# A minibinder for a HEAT repeat protein

The target is a HEAT repeat domain-containing protein from Pirellulaceae, or possibly one domain of it.

Target sequence: MPSLKENCLEPSQIIQDLSAAEASKRLAAAEACAKQPELAKMAVIPLCRVASDPDEQVVEWASAALEEMGPPSSDELDALVGMFSAEEATAYWAVTLVGRLKPRDVAVSKRLAELIVAAPTPDEVRNRAIWAIDQIGSSGPEVQQALEQAAQSQNPRTSRLATKALSKG

Starting minibinder, 74 residues: QSESEVTEILRSLRERWFQLIRAEREAAASGSSSETISALREARREVFKLIRQLRAREEDGETPFDIAEILAQQ

This is the structural model for those sequences.
């Protein structure tokens, strides 16, 4: 049998290759992360970054990796929150991972509420921020107000998600 | 049962996505026409979009009616 080591990228090499100038290196690293969720957990931040990669297959493999990896480490919370203002796909996954982490930090819930109310926020990111608030179980005046606004949205999925989140209060 | 149906649909779509990736790589390696490669890429994009939409709805706990709506909008 060929050794798994021959086809296995070390975590530090994965992180490095996800940021490489060559699309072929980014692609191989993203594919490895999609096939090995434990490896993906060690490369969360660069995976989120390449979720908006110019190479479409890198985007698809990064998305598959982020889909299957589960919650991130709590050590990554600040970096993920910093990505809430990034490109749509990167922001979507950063919000998703924060929702999976379920942090107790009130400041995070306020940042999510800001995403929900801000007019420029893409609908997919707004909907995911509502989902994350629901997962975290956040409450408070900013969250309540953001959810009430979203419940009146013309986007049917936005209003459904917001209404569901409010019913938990 | 409807949960089992969504799981089977997602499994089938992921298998097709893998097949399309391999087909695109083989077409490029064998020097296939740009039209052939472009058609494979478009098919790959469509399958991946469906996977993302279904997974997002499944995580949201949306009803099977919403899933059928996504599939009809393809």
């Amino acid at each position: 049998m060929p050794s798994l080591k021959e086809n296995c990228l070390e975590p530090s090499q994965i992180i490095q290759d996800l940021s490489a100038a060559e699309a072929s290196k980014r692609l191989a690293a993203a594919e490895a992360c999609a096939k090995q969720p434990e490896l993906a957990k060690m490369a969360v931040i660069p995976l989120c970054r390449v979720a908006s990669d110019p190479d479409e297959q890198v985007v698809e493999w990064a998305s598959a990796a982020l889909e299957e990896m589960g919650p991130p480490s709590s050590d990554e919370l600040d970096a993920l929150v910093g990505m809430f203002s990034a490109e749509e796909a990167t922001a979507y996954w950063a919000v998703t991972l924060v929702g999976r982490l379920k942090p107790r930090d009130v400041a995070v819930s306020k940042r999510l509420a800001e995403l929900i109310v801000a007019a420029p926020t893409p609908d997919e990111v707004r909907n995911r921020a509502i989902w994350a608030i629901d997962q975290i179980g956040s409450s408070g005046p900013e969250v309540q107000q953001a959810l009430e606004q979203a419940a009146q949205s013309q986007n049917p999925r936005t209003s459904r998600l917001a209404t569901k989140a409010l019913s938990k209060g | 049962q409807s949960e089992s149906e969504v799981t089977e649909i997602l499994r089938s779509l992921r298998e097709r996505w893998f097949q399309l990736i391999r087909a695109e790589r083989e077409a490029a390696a064998s020097g296939s026409s740009s039209e052939t490669i472009s058609a494979l890429r478009e098919a790959r994009r469509e399958v991946f979009k469906l996977i993302r939409q279904l997974r997002a709805r499944e995580e949201d706990g949306e009803t099977p009616f919403d899933i059928a709506e996504i599939l009809a909008q393809q």

The site spans several target helices. On one side, the acidic Glu31, Glu56, Glu60 and Glu67 surround Trp61. On the other, past Tyr92, lie the basic Arg128, Arg157, Arg160 and Lys164. The binder meets the acidic side with its first two helices, and the basic side with the following loop and the start of helix 3.

All structures and binding effects here are computed predictions; none is measured. Each candidate is made from, and compared with, the parent, meaning the best design so far.

## The helical face and its borders

Problem: Binder Ile21 rests against target Trp61, and binder Glu62 forms a salt bridge with target Arg160. If I21V and E62Y were adopted, would they be worth keeping?

Solution: No, predicted binding declines. Val21 only grazes the target's Gln57 and Trp61, and Tyr62 makes little contact with Arg160. Valine's shorter reach, the lost charge pair, or both may be responsible.

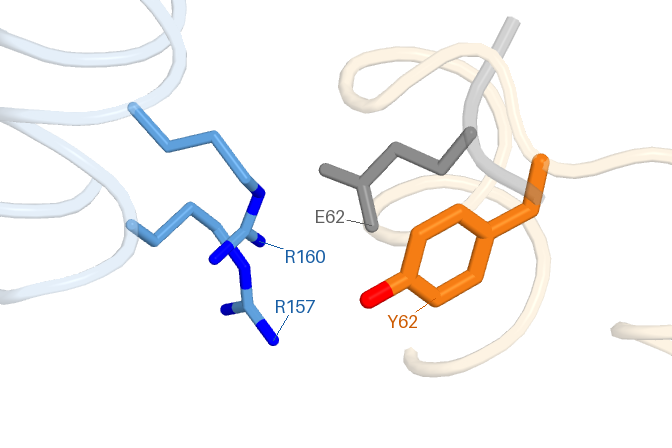
E62Y beside target Arg157 and Arg160, with the old side chain gray, the new one orange and target residues blue. Only one of the repeated predictions is pictured each time, with dashes for its possible hydrogen bonds; the text goes by what most predictions agree on, which may be fewer bonds.

Problem: In helix 2, binder Arg44 lies against target Glu60 and pairs with both it and Glu56. In helix 3, binder Asp66 pairs with target Arg160. What do R44L and D66Q do to target engagement?

Solution: Probably much weaker engagement, by the prediction. Neither new residue keeps a stable contact. The binder shifts, and its Trp17 and Phe18 lose their hold on target Glu60 and Trp61, respectively. Removing charge pairs on both sides of the site plausibly unseats it.

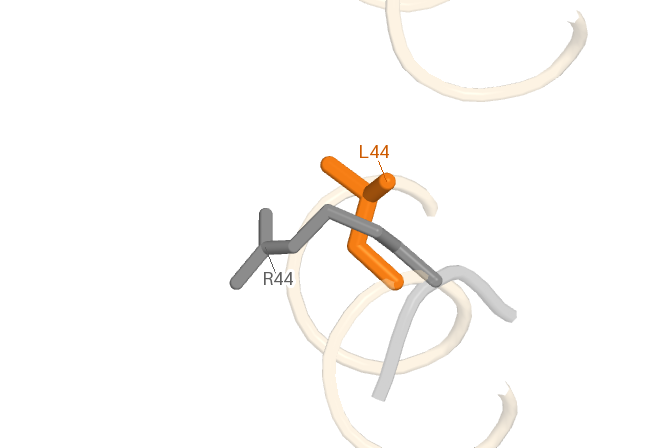
R44L, with the parent laid onto the new pose and no target residue near enough to draw.

Problem: Binder Arg44 bridges target Glu56 and Glu60, while Ala56 in the binder's loop brushes target Tyr92, Arg128 and Arg157. Should we prioritize R44Q with A56E when choosing binders to make?

Solution: No, deprioritize it; predicted binding falls sharply. In a shifted pose, Gln44 only skims target Lys35 and Trp61. The binder's new Glu56 hydrogen-bonds to target Tyr92 but approaches the like-charged Glu124. Neutral glutamine cannot form salt bridges, which may explain the loss, though repulsion in the loop could contribute.

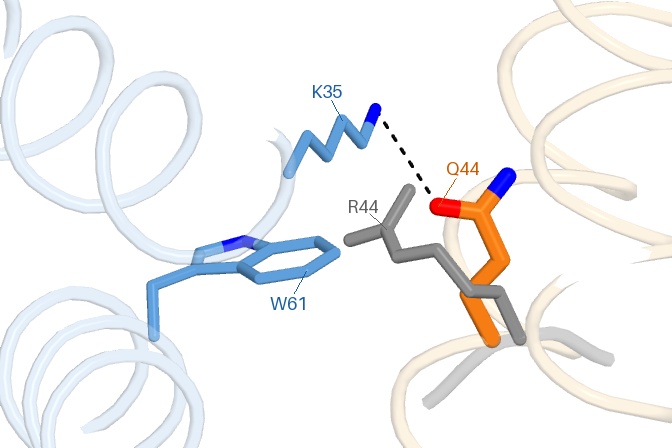
R44Q near target Lys35 and Trp61, with the parent laid onto the new pose.

Problem: Binder Trp17, in helix 1, hydrogen-bonds to target Glu60 and leans on Glu60 and Trp61. Binder Phe48, in helix 2, covers target Glu60 and Ser63. What's the verdict on W17H with F48D?

Solution: Unfavourable, with weaker predicted binding. The pose moves, and His17 keeps the contacts with Glu60 but no longer packs against Trp61. Asp48 puts a negative charge beside Glu60. Smaller side chains and added repulsion are both likely costs.

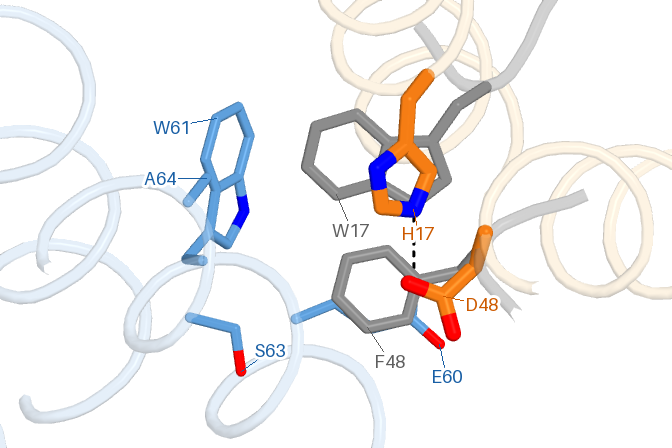
W17H and F48D beside target Glu60, Trp61, Ser63 and Ala64.

## Charge pairs across the site

Problem: Binder Arg25, in helix 1, pairs with target Glu31. Binder Glu59, in the loop, pairs with target Arg100 and Arg128, but sits near the like-charged Glu67. Suppose we claim that R25E with E59I makes a better predicted binder than the parent. Agree or disagree?

Solution: Disagree; it is predicted to bind far worse. Glu25 finds no lasting partner, and Ile59 settles against target Trp131. As the pose shifts, binder Arg44 loses its bridge to target Glu56. Reversing the charge that faces Glu31 is a reasonable suspect, although it is not tested alone.

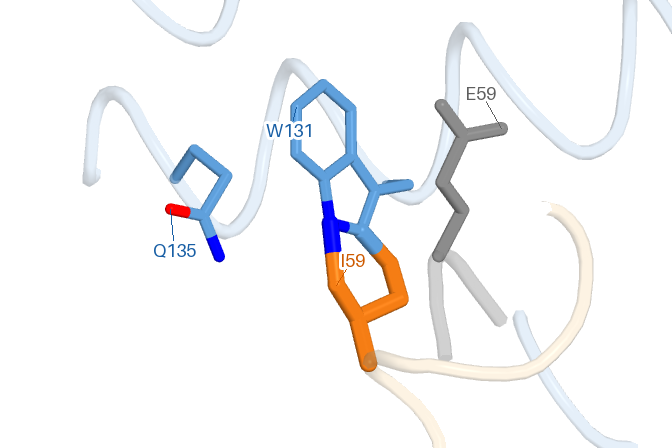
E59I near target Trp131 and Gln135, with the parent laid onto the new pose.

Problem: Binder Arg52, in helix 2, makes only glancing contact with target Ser63, and binder Glu59 bridges target Arg100 and Arg128. If R52I and E59Y were adopted, would they be worth keeping?

Solution: Not especially; predicted binding barely changes, and the parent stays. Ile52 has no steady partner, while Tyr59 lies against target Trp131. Aromatic packing and relief from the nearby Glu67 may offset the lost bridges, which suggests that position 59 need not be acidic.

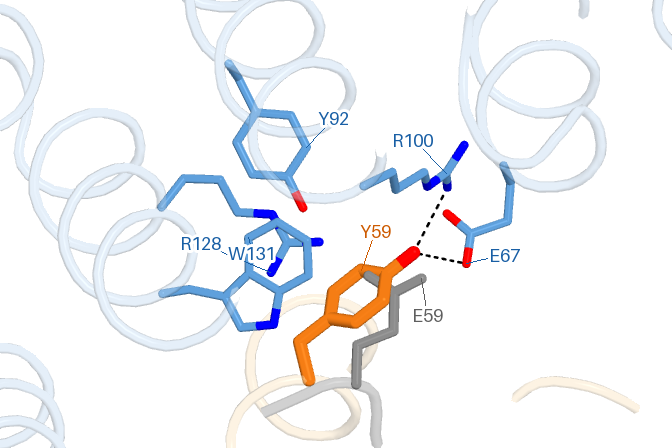
E59Y among target Glu67, Tyr92, Arg100, Arg128 and Trp131.

Problem: Binder Arg44 pairs with target Glu56 and Glu60, and binder Glu62 with target Arg160. How does target engagement respond to R44H with E62G?

Solution: Engagement is predicted to be much weaker. No reliable pose emerges, so there are no new contacts to read. Histidine is shorter than arginine and mostly neutral, and glycine has no side chain, so both sets of salt bridges presumably go.

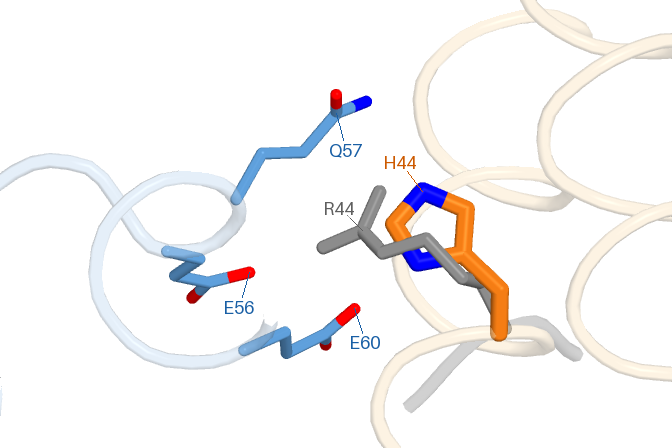
R44H near target Glu56, Gln57 and Glu60, with the candidate laid onto the parent's pose.

Problem: Binder Arg45 pairs with target Glu56, sharing it with Arg44, which also reaches target Glu60. Should we prioritize R44Q with R45K?

Solution: No; predicted binding drops steeply. The binder moves, Gln44 holds no steady contact, and Lys45 just brushes target Glu60. A positive charge next door apparently cannot stand in for Arg44, whose flat guanidinium group can donate hydrogen bonds to neighbouring carboxylates at once.

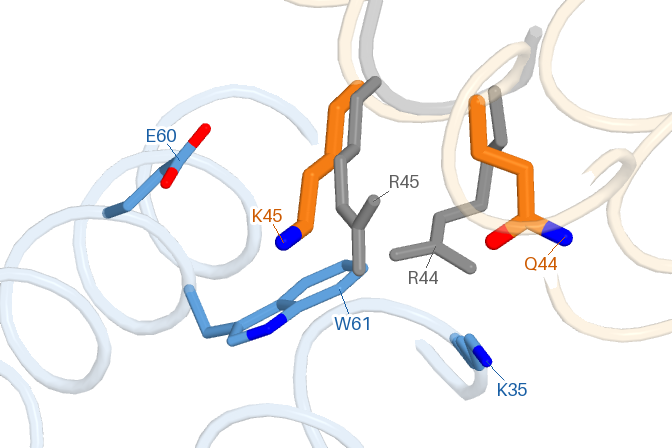
R44Q and R45K near target Lys35, Glu60 and Trp61, with the parent laid onto the new pose.

## The loop after helix 2

Problem: Binder Arg55 lies against target Glu67 and forms salt bridges with Glu67 and Glu68. Binder Glu62 pairs with target Arg160. What's the verdict on R55Q with E62D?

Solution: Favourable: predicted binding improves, and this candidate becomes the parent. Gln55 still rests on Glu67, Asp62 has no stable contact, and binder Arg14 loses its bridge to target Glu68. The contacts do not explain the gain, since salt bridges disappear and none replaces them.

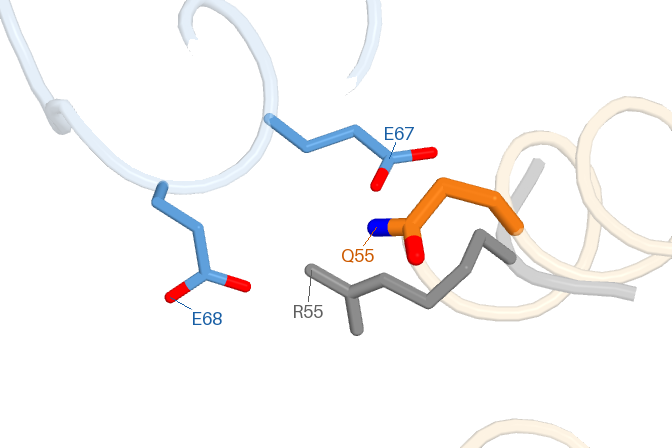
R55Q beside target Glu67 and Glu68.

Problem: Binder Gln55 now rests on target Glu67, and binder Arg57 sits close to the like-charged target Arg157. The claim is that Q55R with R57L gives a better predicted binder than the parent. Agree or disagree?

Solution: Disagree; it is predicted to bind worse. Arg55 regains its bridge to Glu67 but also approaches target Arg100, and Leu57 makes no lasting contact. Repulsion from Arg100 could count against arginine at 55, or Arg57 may be more useful than its charge suggests.

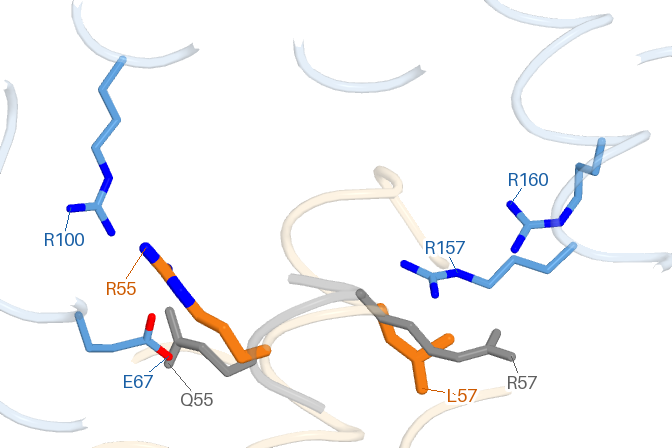
Q55R and R57L with target Glu67, Arg100, Arg157 and Arg160.

Problem: Neither Glu58 nor Asp62 in the binder's loop holds a steady target contact. If E58S and D62E were adopted, would they be worth keeping?

Solution: Not especially; predicted binding is about the same, so the parent is retained. Ser58 stays out of contact, while the longer Glu62 bridges target Arg157 and Arg160. Exposed salt bridges may add little because they compete with water. The result hints that R55Q mattered more than E62D earlier, though E58S clouds the comparison.

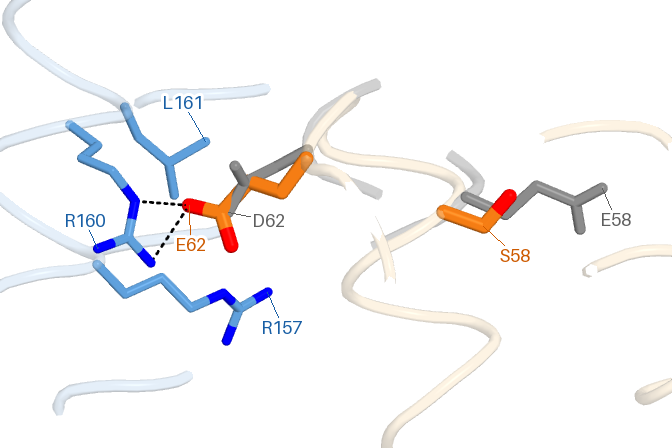
D62E and E58S with target Arg157, Arg160 and Leu161.

## Where the helices and loop meet the target

Problem: Binder Arg14, in helix 1, now only grazes target Glu67 and Glu68, while binder Arg44 still bridges target Glu56 and Glu60. What follows for target engagement from R14L with R44E?

Solution: Probably far weaker engagement, with no dependable pose predicted. Glu44 would face target glutamates, turning attraction into repulsion. That seems the likelier cause, given how little Arg14 touches.

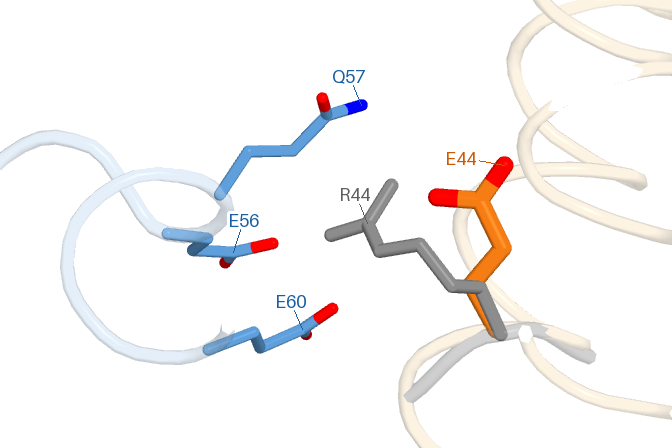
R44E near target Glu56, Gln57 and Glu60, with the candidate laid onto the parent's pose.

Problem: Binder Phe48 covers target Glu60 and Ser63. Binder Glu59 pairs with target Arg100 and Arg128, lies against Arg128 and Trp131, and has a backbone hydrogen bond to Trp131. Should we prioritize F48N with E59Y?

Solution: No, predicted binding falls. Asn48 keeps contact with Glu60 but loses Ser63. Tyr59 hydrogen-bonds to target Glu67 and Arg100 and nestles against Glu67, Arg128 and Trp131. Since an earlier candidate tolerates Tyr59, suspicion falls on the missing ring at 48.

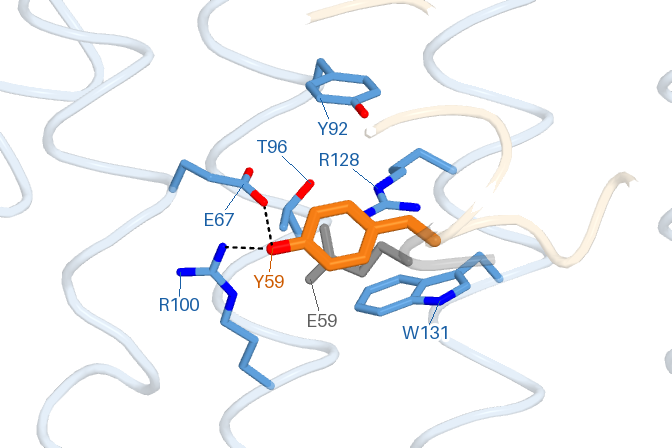
E59Y among target Glu67, Tyr92, Thr96, Arg100, Arg128 and Trp131.

Problem: Binder Arg44 spans target Glu56 and Glu60, and binder Asp62 has no regular partner. What's the verdict on R44N with D62W?

Solution: Strongly unfavourable, with much weaker predicted binding and no trustworthy pose. Asparagine lacks arginine's charge and reach, as a likely explanation, but a bulky tryptophan in the loop could also interfere.

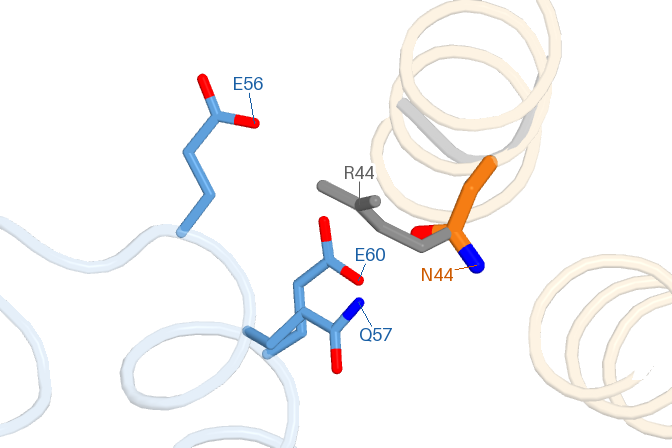
R44N near target Glu56, Gln57 and Glu60, with the candidate laid onto the parent's pose.

Problem: Binder Phe48 lies over target Glu60 and Ser63, whereas binder Phe65, in helix 3, has no steady target contact. We claim that F48L with F65Y is predicted to outperform the parent. Agree or disagree?

Solution: Disagree; it is predicted to bind far worse, and its placement is uncertain. Leucine may not reproduce the ring's flat packing. Yet candidates with polar residues at 48 suffer less, so Tyr65 may also be disturbing the binder's own fold.

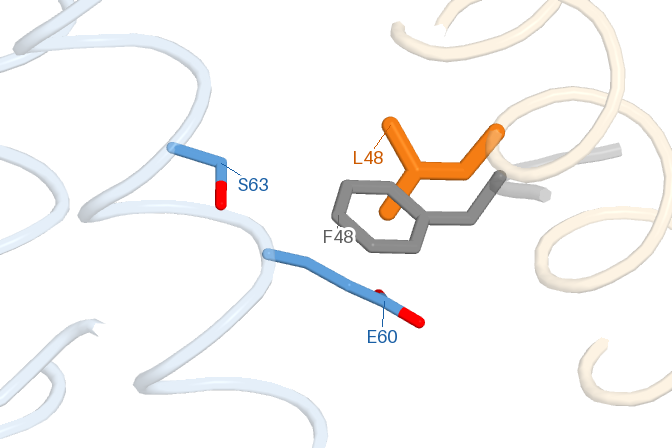
F48L beside target Glu60 and Ser63.

Problem: Binder Ala56 lightly touches target Tyr92, Arg128 and Arg157. Binder Glu59 bridges target Arg100 and Arg128 and also contacts Trp131. If A56G and E59A were adopted, would they be worth keeping?

Solution: Yes, predicted binding improves, and both are carried forward. Gly56 makes a backbone hydrogen bond to target Arg157. Ala59 makes one to target Lys164, as binder Asp60 loses its own. Binder Arg14 and Phe48 gain packing against target Glu67 and Val59, respectively. Smaller residues may let the loop settle more comfortably, but neither substitution earns the credit alone.

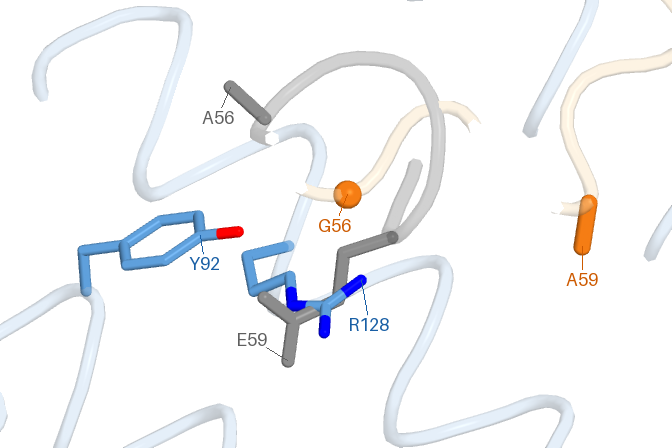
E59A and A56G near target Tyr92 and Arg128, with the parent laid onto the new pose.

## What this target wants

The best design carries R55Q, A56G, E59A and E62D. It is predicted to bind better than the start, with a confidently modelled interface.

Final sequence: QSESEVTEILRSLRERWFQLIRAEREAAASGSSSETISALREARREVFKLIRQLQGREADGDTPFDIAEILAQQ

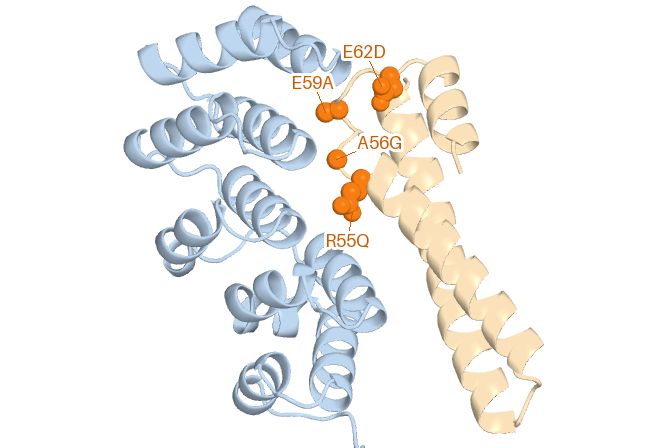
The whole final complex, with the target pale blue, the binder pale orange and side chains that differ from the start as orange spheres.

On the acidic side, the predictions most consistently favor binder Arg44 between target Glu56 and Glu60. Every candidate replacing it fares far worse, although each carries a second substitution. Binder Arg45, Arg25 and Arg14 add pairings with target Glu56, Glu31 and Glu67, respectively. The predictions also favor keeping large nonpolar side chains here: binder Trp17, Phe18 and Ile21 against target Trp61, and Phe48 over target Val59, Glu60 and Ser63.

Toward the basic side, they favor a loop with neutral Gln55, now against target Tyr92, and small residues at 56 and 59 whose backbones meet target Arg157 and Lys164. Binder Asp60 pairs with Arg157 and lies against target Leu161. Position 62 appears to accept either acid, and Asp62 reaches target Arg160 in the final model.

The predictions argue against acids at binder positions 25, 44 and 48, and against shrinking the side chains around target Glu60 and Trp61. They also caution against adding loop salt bridges for their own sake, since both improvements come as some are given up.